Student: The target is a nuclease from Bradyrhizobium.

Target sequence: MLALCTVIVAGELTGPAHVISTDTLEVHGTRVRLWGIDAPDNTQICRDIRGHQYRCGLSAASNLEGFIAEREVSCLSVLQDECGRTMATCSADGVDLGEWLVRNGLVLDWTQYSKGRYRAAQRAADHAGLGLWAGSFAVPWLYRRCIRLGGRAASCSDDSNAHP

Starting binder: MENKRIAFSLKNKDDSYMLYNKTKDFLKETDIFTKEEKEKIEKLLKEFKKAIEKDDKDKSYDIYYEIQSIAQKANDREDKELRK

Structure prediction before any mutation:
Amino acid sequence: MLALCTVIVAGELTGPAHVISTDTLEVHGTRVRLWGIDAPDNTQICRDIRGHQYRCGLSAASNLEGFIAEREVSCLSVLQDECGRTMATCSADGVDLGEWLVRNGLVLDWTQYSKGRYRAAQRAADHAGLGLWAGSFAVPWLYRRCIRLGGRAASCSDDSNAHP
Amino acid sequence: MENKRIAFSLKNKDDSYMLYNKTKDFLKETDIFTKEEKEKIEKLLKEFKKAIEKDDKDKSYDIYYEIQSIAQKANDREDKELRK
Repeated sequence: MLALCTVIVAGELTGPAHVISTDTLEVHGTRVRLWGIDAPDNTQICRDIRGHQYRCGLSAASNLEGFIAEREVSCLSVLQDECGRTMATCSADGVDLGEWLVRNGLVLDWTQYSKGRYRAAQRAADHAGLGLWAGSFAVPWLYRRCIRLGGRAASCSDDSNAHP
Repeated sequence: MENKRIAFSLKNKDDSYMLYNKTKDFLKETDIFTKEEKEKIEKLLKEFKKAIEKDDKDKSYDIYYEIQSIAQKANDREDKELRK
């Protein structure tokens, strides 16, 4: 049996944080996946309000890094995936980072995990035209599926509506 | 199979109809859904179209959110199977 993912978060974890990607932090030296969100990959390309391309996964990660700044991050384990990777809820200054990301339109609600927790935040971001919602984007899981099936970042992104 | 971008906004009828049509096409072109999931999405799509036509944005969002949930679950199941 191959042991592909062996990182385990033991309950509660607090400390300085580093953003690895939009859905993954390193808190006090331990990698933690943010629960309940579906984030664009680093390679995914979105279009802004003017139709210009931008790397929406990297943009979201940069925004999260800026929000965390020097704040202490506190994480509480929620569940583990099949590889034993822990999904956790994390907060800084009492703000749930998953909700902050969704409310600013930087990620989508991953509804099967969140059980509706970020539904109102996503509706608000869509209504206000924030982040991803200001322009156009492929749904992150569709992008990842396209990549998994052998597609390239550009063709799997939102290039189907690009005109000369 | 081409994975075209879905305009992921319910701000206006045109975007909502595009989402409706792309979801219909995806349902026909993929086999990741169980029979029960496919039947549920088909029923939701009929209600989604009615909500769009009535410009009922709250109901449109609620129905799409449910479709999104089913699709995310099915894709996650497929992704886990392919990693074996």

Tutor: Every structure and outcome here is computed, with nothing measured in a lab.

Student: What does Tyr64Lys do in the binder's third helix?

Tutor: This mutant is expected to be a much stronger binder. Tyr64 has no stable partner, whereas lysine forms a salt bridge with the target's Asp126 and lies against its Trp133. A positive tip on a long hydrocarbon stem probably suits this pairing of acid and aromatic ring. The mutant becomes the incumbent.

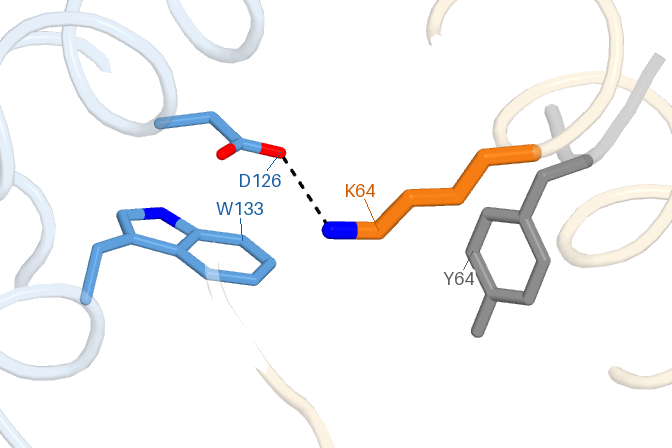
Tyr64Lys beside the target's Asp126 and Trp133, with the old side chain gray, the new one orange and target residues blue. Each close-up shows one of several predicted models, with close polar atoms joined by dashes; some don't hold up in repeat predictions, and the text doesn't count them.

Student: And Glu2Ile + Lys57Arg?

Tutor: No real difference is expected, so the incumbent stays. Ile2, in the N-terminal loop, reaches the target's Leu149, but the binder's Met1 loses that same contact. Either residue at 57 only grazes the target's His127.

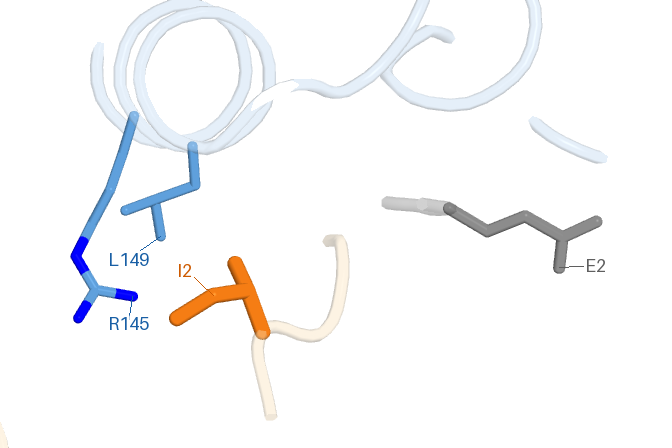
Glu2Ile near the target's Arg145 and Leu149, with the old binder overlaid on the new pose.

Student: What about Ser9His + Gln68Tyr?

Tutor: The pair is expected to hurt. Ser9, in the loop, hydrogen-bonds to the target's Asp126, and Gln68, in the third helix, to its Gln122 and Asp109 backbone. The bulkier rings make none of these bonds, and either loss could be responsible.

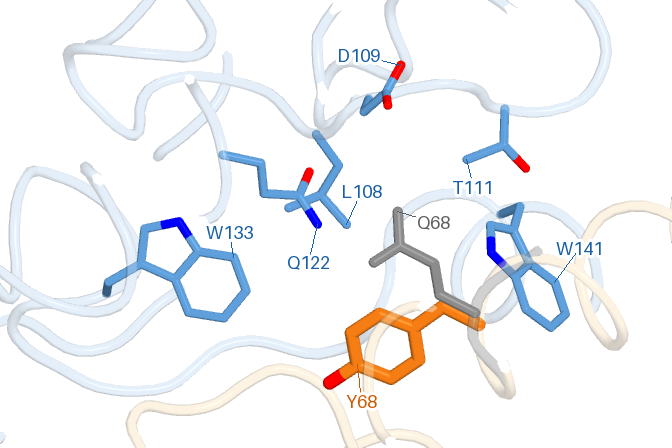
Gln68Tyr amid target residues including Asp109, Gln122 and Trp141.

Student: How does Phe26Leu fare in the first helix?

Tutor: Predicted binding is about the same. Phenylalanine rests on the target's Leu142, which the smaller leucine hardly reaches, so that contact seems dispensable.

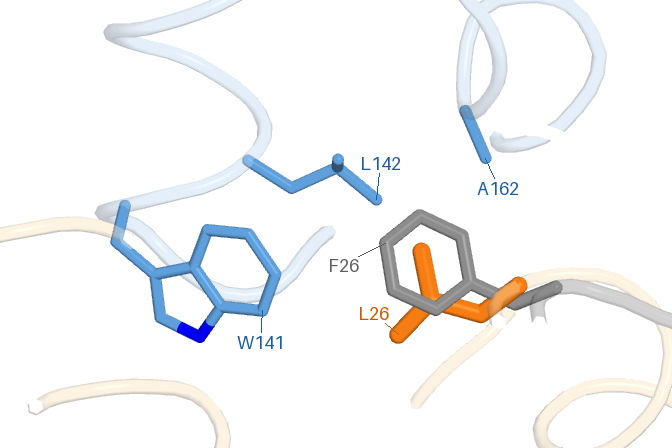
Phe26Leu beside the target's Trp141 and Leu142.

Student: Suppose we make Asn3Trp + Gln68Tyr + Asn75Phe + Glu78Trp?

Tutor: That is expected to be a far weaker binder. Trp3 loses asparagine's hydrogen bond to the target's Cys156 backbone. Tyr68 trades its predecessor's hydrogen bonds for contact with the target's Leu108, while Phe75 meets the target's Trp141 just as asparagine does. Trp78 gives up salt bridges to the target's Arg145 and Arg148. Lost polar pairing is a plausible cause, but no single change can be blamed.

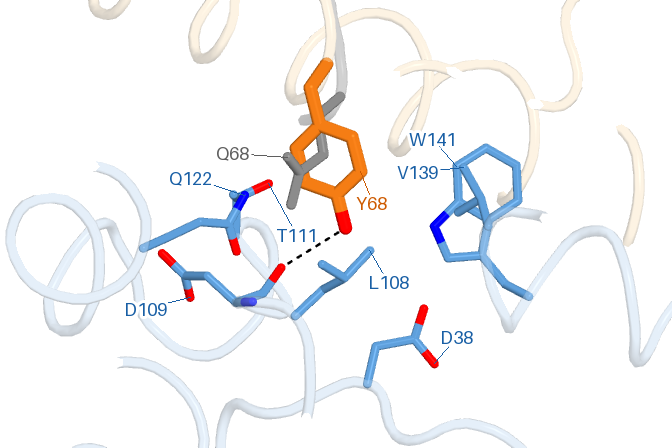
Gln68Tyr with target residues including Leu108, Asp109 and Gln122.

Student: What happens with Lys80Gln?

Tutor: It is expected to be neutral. Late in the third helix, Lys80 hydrogen-bonds to the target's Tyr113. Glutamine only brushes that residue, suggesting the bond contributes little.

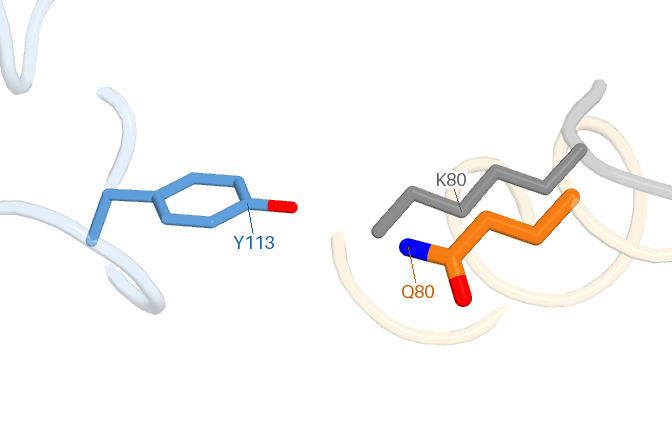
Lys80Gln beside the target's Tyr113.

Student: And Phe8Met + Lys73Leu?

Tutor: These are expected to help, and both enter the incumbent. Phe8 scarcely meets the target's Trp133. In a shifted pose, flexible Met8 nestles among the target's Trp133, Phe137, Val139 and residues 162 to 164, while the binder's Ile6 pairs backbones with the target's Asp159. Position 73 only skims the target's Gln112 either way. Methionine's nonpolar packing looks the likelier cause, though this mutant cannot separate the two.

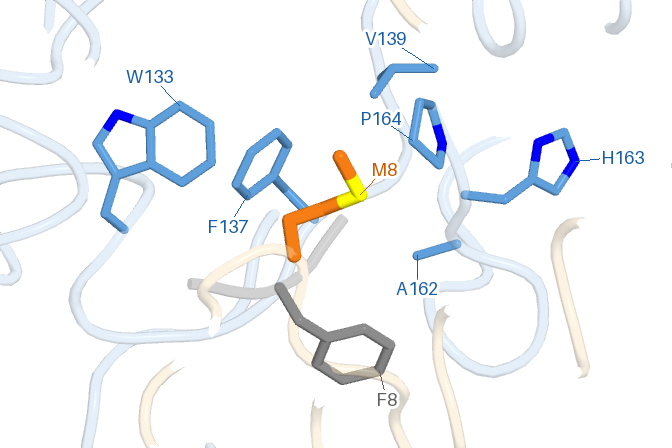
Phe8Met among the target's Trp133, Phe137, Val139, Ala162, His163 and Pro164.

Student: What comes of Lys64Phe + Gln68Asp + Ala71Gly + Asp79Asn?

Tutor: A weaker binder is expected, and the pose shifts. Phe64 loses the salt bridge to the target's Asp126, and Asn79 reduces the one with its Arg148 to a hydrogen bond. Asp68 bonds to the target's Trp141 instead of its Asp109 and Gln122. Gly71 makes little contact, like alanine, and may loosen the helix. Any of these could contribute.

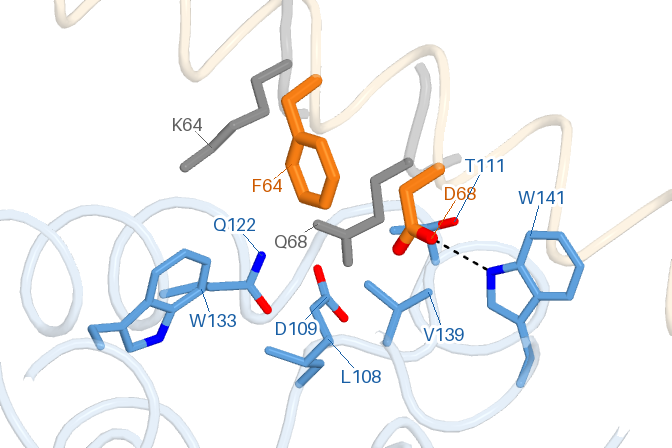
Gln68Asp and Lys64Phe with target residues including Gln122, Trp133 and Trp141.

Student: How about Gln68Met + Ala71Ser?

Tutor: Expected binding is essentially unchanged, so neither is kept. Met68 exchanges glutamine's hydrogen bonds for packing against the target's Trp133 and Pro164, still touching its Trp141. Ser71 adds hydrogen bonds to that Trp141 and the Pro164 backbone, while the binder's Asp76 loses its own to the target's Gln112 and Tyr113. Gains and losses may cancel.

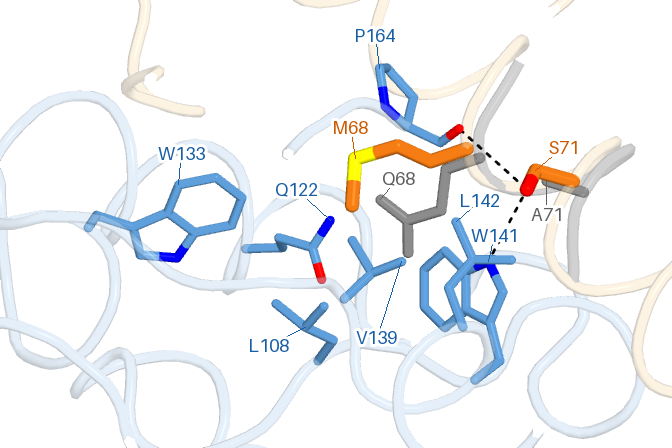
Gln68Met and Ala71Ser near the target's Trp133, Trp141 and Pro164.

Student: What does Lys80Glu do?

Tutor: It is expected to hurt. The bond to the target's Tyr113 goes and the pose shifts, taking the binder's Ile6 away from the target's Asp159. Glutamine also loses the Tyr113 bond without penalty, so the negative charge is the likelier problem, perhaps through repulsion from the target's Glu82.

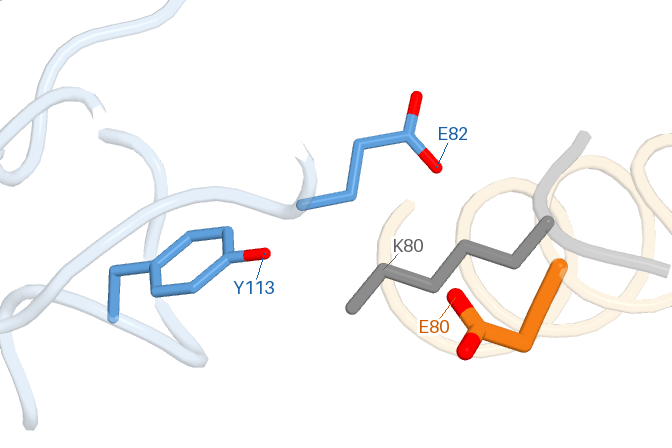
Lys80Glu with the target's Glu82 and Tyr113.

Student: And Met8Ile?

Tutor: This mutant is expected to be a weaker binder. Methionine's broad contacts dwindle to a glancing one with the target's Trp133, and the pose moves. Neither branched isoleucine nor rigid phenylalanine reproduces that packing in this setting, so shape seems to matter beyond hydrophobicity.

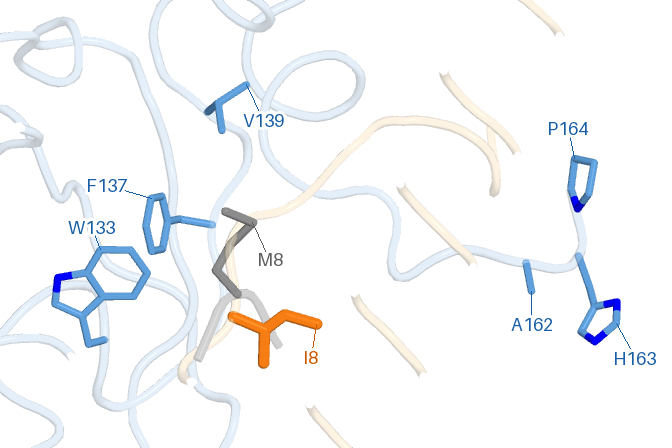
Met8Ile with target residues including Trp133, Phe137 and Val139.

Student: What about Tyr61Gln, in the third helix?

Tutor: The change is expected to hurt. Tyrosine lies against the target's Arg123 and Asp126, whereas glutamine retains only faint contact with the latter. The binder's Asp62 also loses its salt bridge to the target's Arg119. A broad ring probably covers this helical surface better.

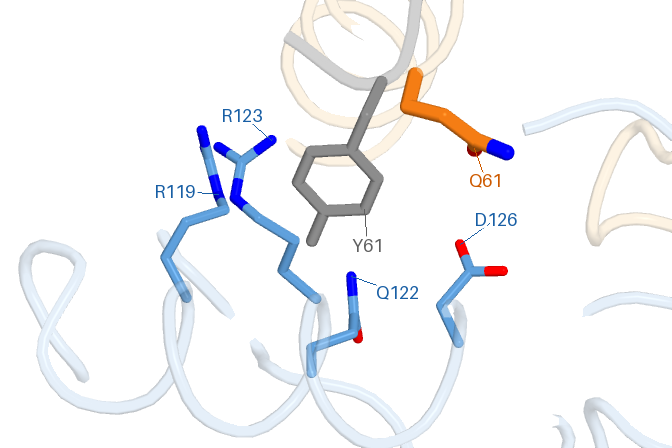
Tyr61Gln beside the target's Arg119, Gln122, Arg123 and Asp126.

Student: And nearby, Asp58Val?

Tutor: No appreciable effect is expected. In the incumbent, Asp58 is only just in reach of the target's Arg123, and valine has no lasting partner, so there is little to lose.

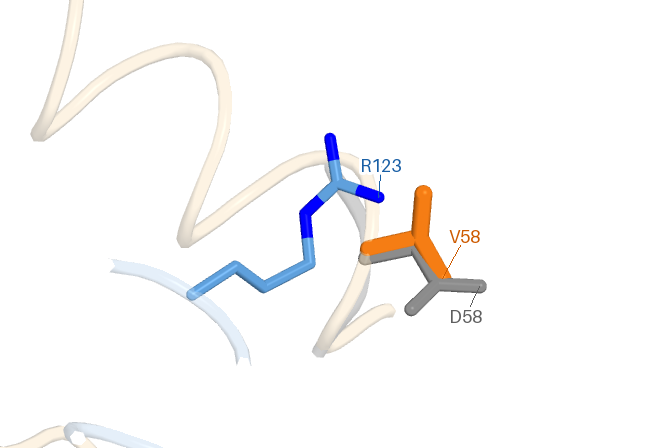
Asp58Val near the target's Arg123.

Student: What do Arg5Leu + Gln68Met + Ala71Ser + Asn75Ser give?

Tutor: They are expected to make a stronger binder, which becomes the incumbent. Arg5 contacts the target's Arg47, Ser136 and Asp159. In a shifted pose, Leu5 instead packs against the target's Val139 and pairs backbones with it, and the binder's Lys4 gains a salt bridge to that Asp159. Met68 lies against the target's Trp133 and Trp141, Ser71 hydrogen-bonds to the latter, and Ser75 keeps asparagine's contact with it. Since the changes at 68 and 71 are neutral as a pair, the gain appears to need Leu5, Ser75 or both.

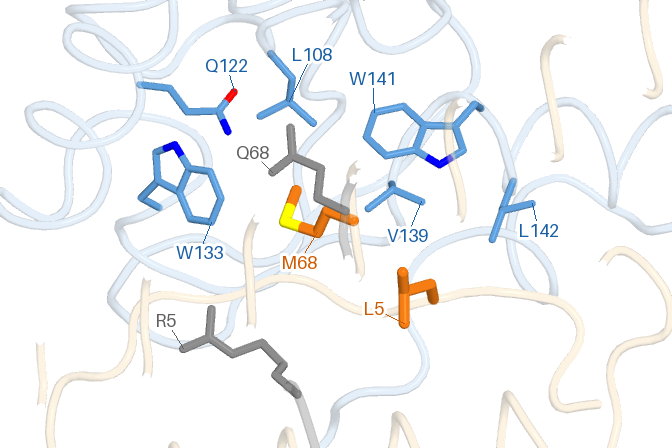
Arg5Leu and Gln68Met near the target's Trp133, Val139 and Trp141, with the old binder overlaid on the new pose.

Student: And Leu5Arg + Ser71Ala + Gln72Asp + Arg83Leu?

Tutor: Together they are expected to hurt badly. Arg5 loses the backbone pairing with the target's Val139, and Ala71 cannot hydrogen-bond to its Trp141. The shorter Asp72 still bonds to the target's Thr111 but loses glutamine's hold on its Asp109 backbone, Trp110 and Trp141. Leu83 draws away from the target's Glu82. Each change's share is unresolved.

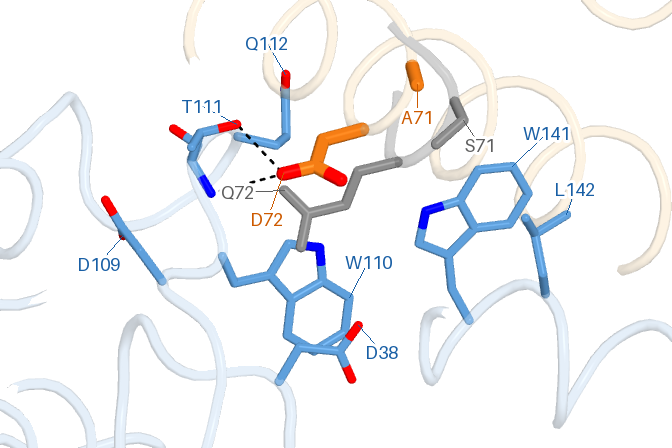
Gln72Asp and Ser71Ala with target residues including Asp109, Trp110, Thr111 and Trp141.

Student: Which design is best overall?

Tutor: The incumbent carrying Arg5Leu + Phe8Met + Tyr64Lys + Gln68Met + Ala71Ser + Lys73Leu + Asn75Ser, which is expected to be a far stronger binder than the start.

Final binder: MENKLIAMSLKNKDDSYMLYNKTKDFLKETDIFTKEEKEKIEKLLKEFKKAIEKDDKDKSYDIKYEIMSISQLASDREDKELRK

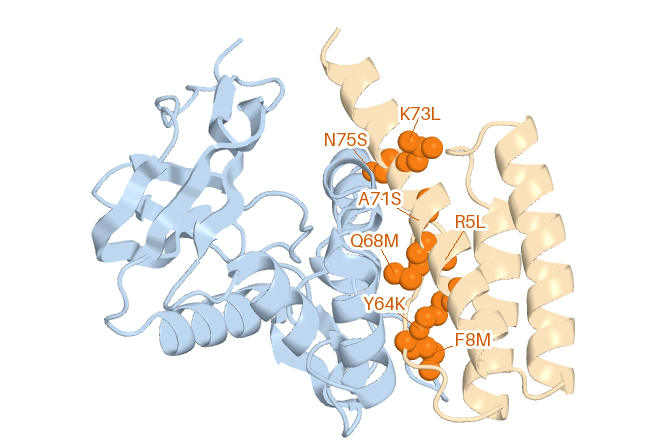
The final complex, with the target pale blue, the binder pale orange and side chains differing from the start as orange spheres.

Student: So what does this target want from a binder?

Tutor: The predictions favor a third helix and an N-terminal loop working together. In the helix, the clearest preferences are lysine at 64, facing the target's Asp126, and an aromatic ring at 61. The best model surrounds the target's Trp141 with Met68, Ser71, Gln72 and Ser75, and pairs acids at 78 and 79 with the target's Arg145 and Arg148, though these positions are only ever changed in groups.

In the loop, it has Leu5 and Ala7 pairing backbones with the target's Val139 and Phe137, and a small Ser9 bonding to its Asp126. Methionine is favored over isoleucine at 8, although in the final pose it rests on the target's Ser136 instead of the earlier nonpolar patch.

The predictions argue against glutamate at 80, glutamine at 61, and combinations that replace paired polar side chains with bulky rings or shorten Gln72. Positions 26 and 58 appear more forgiving.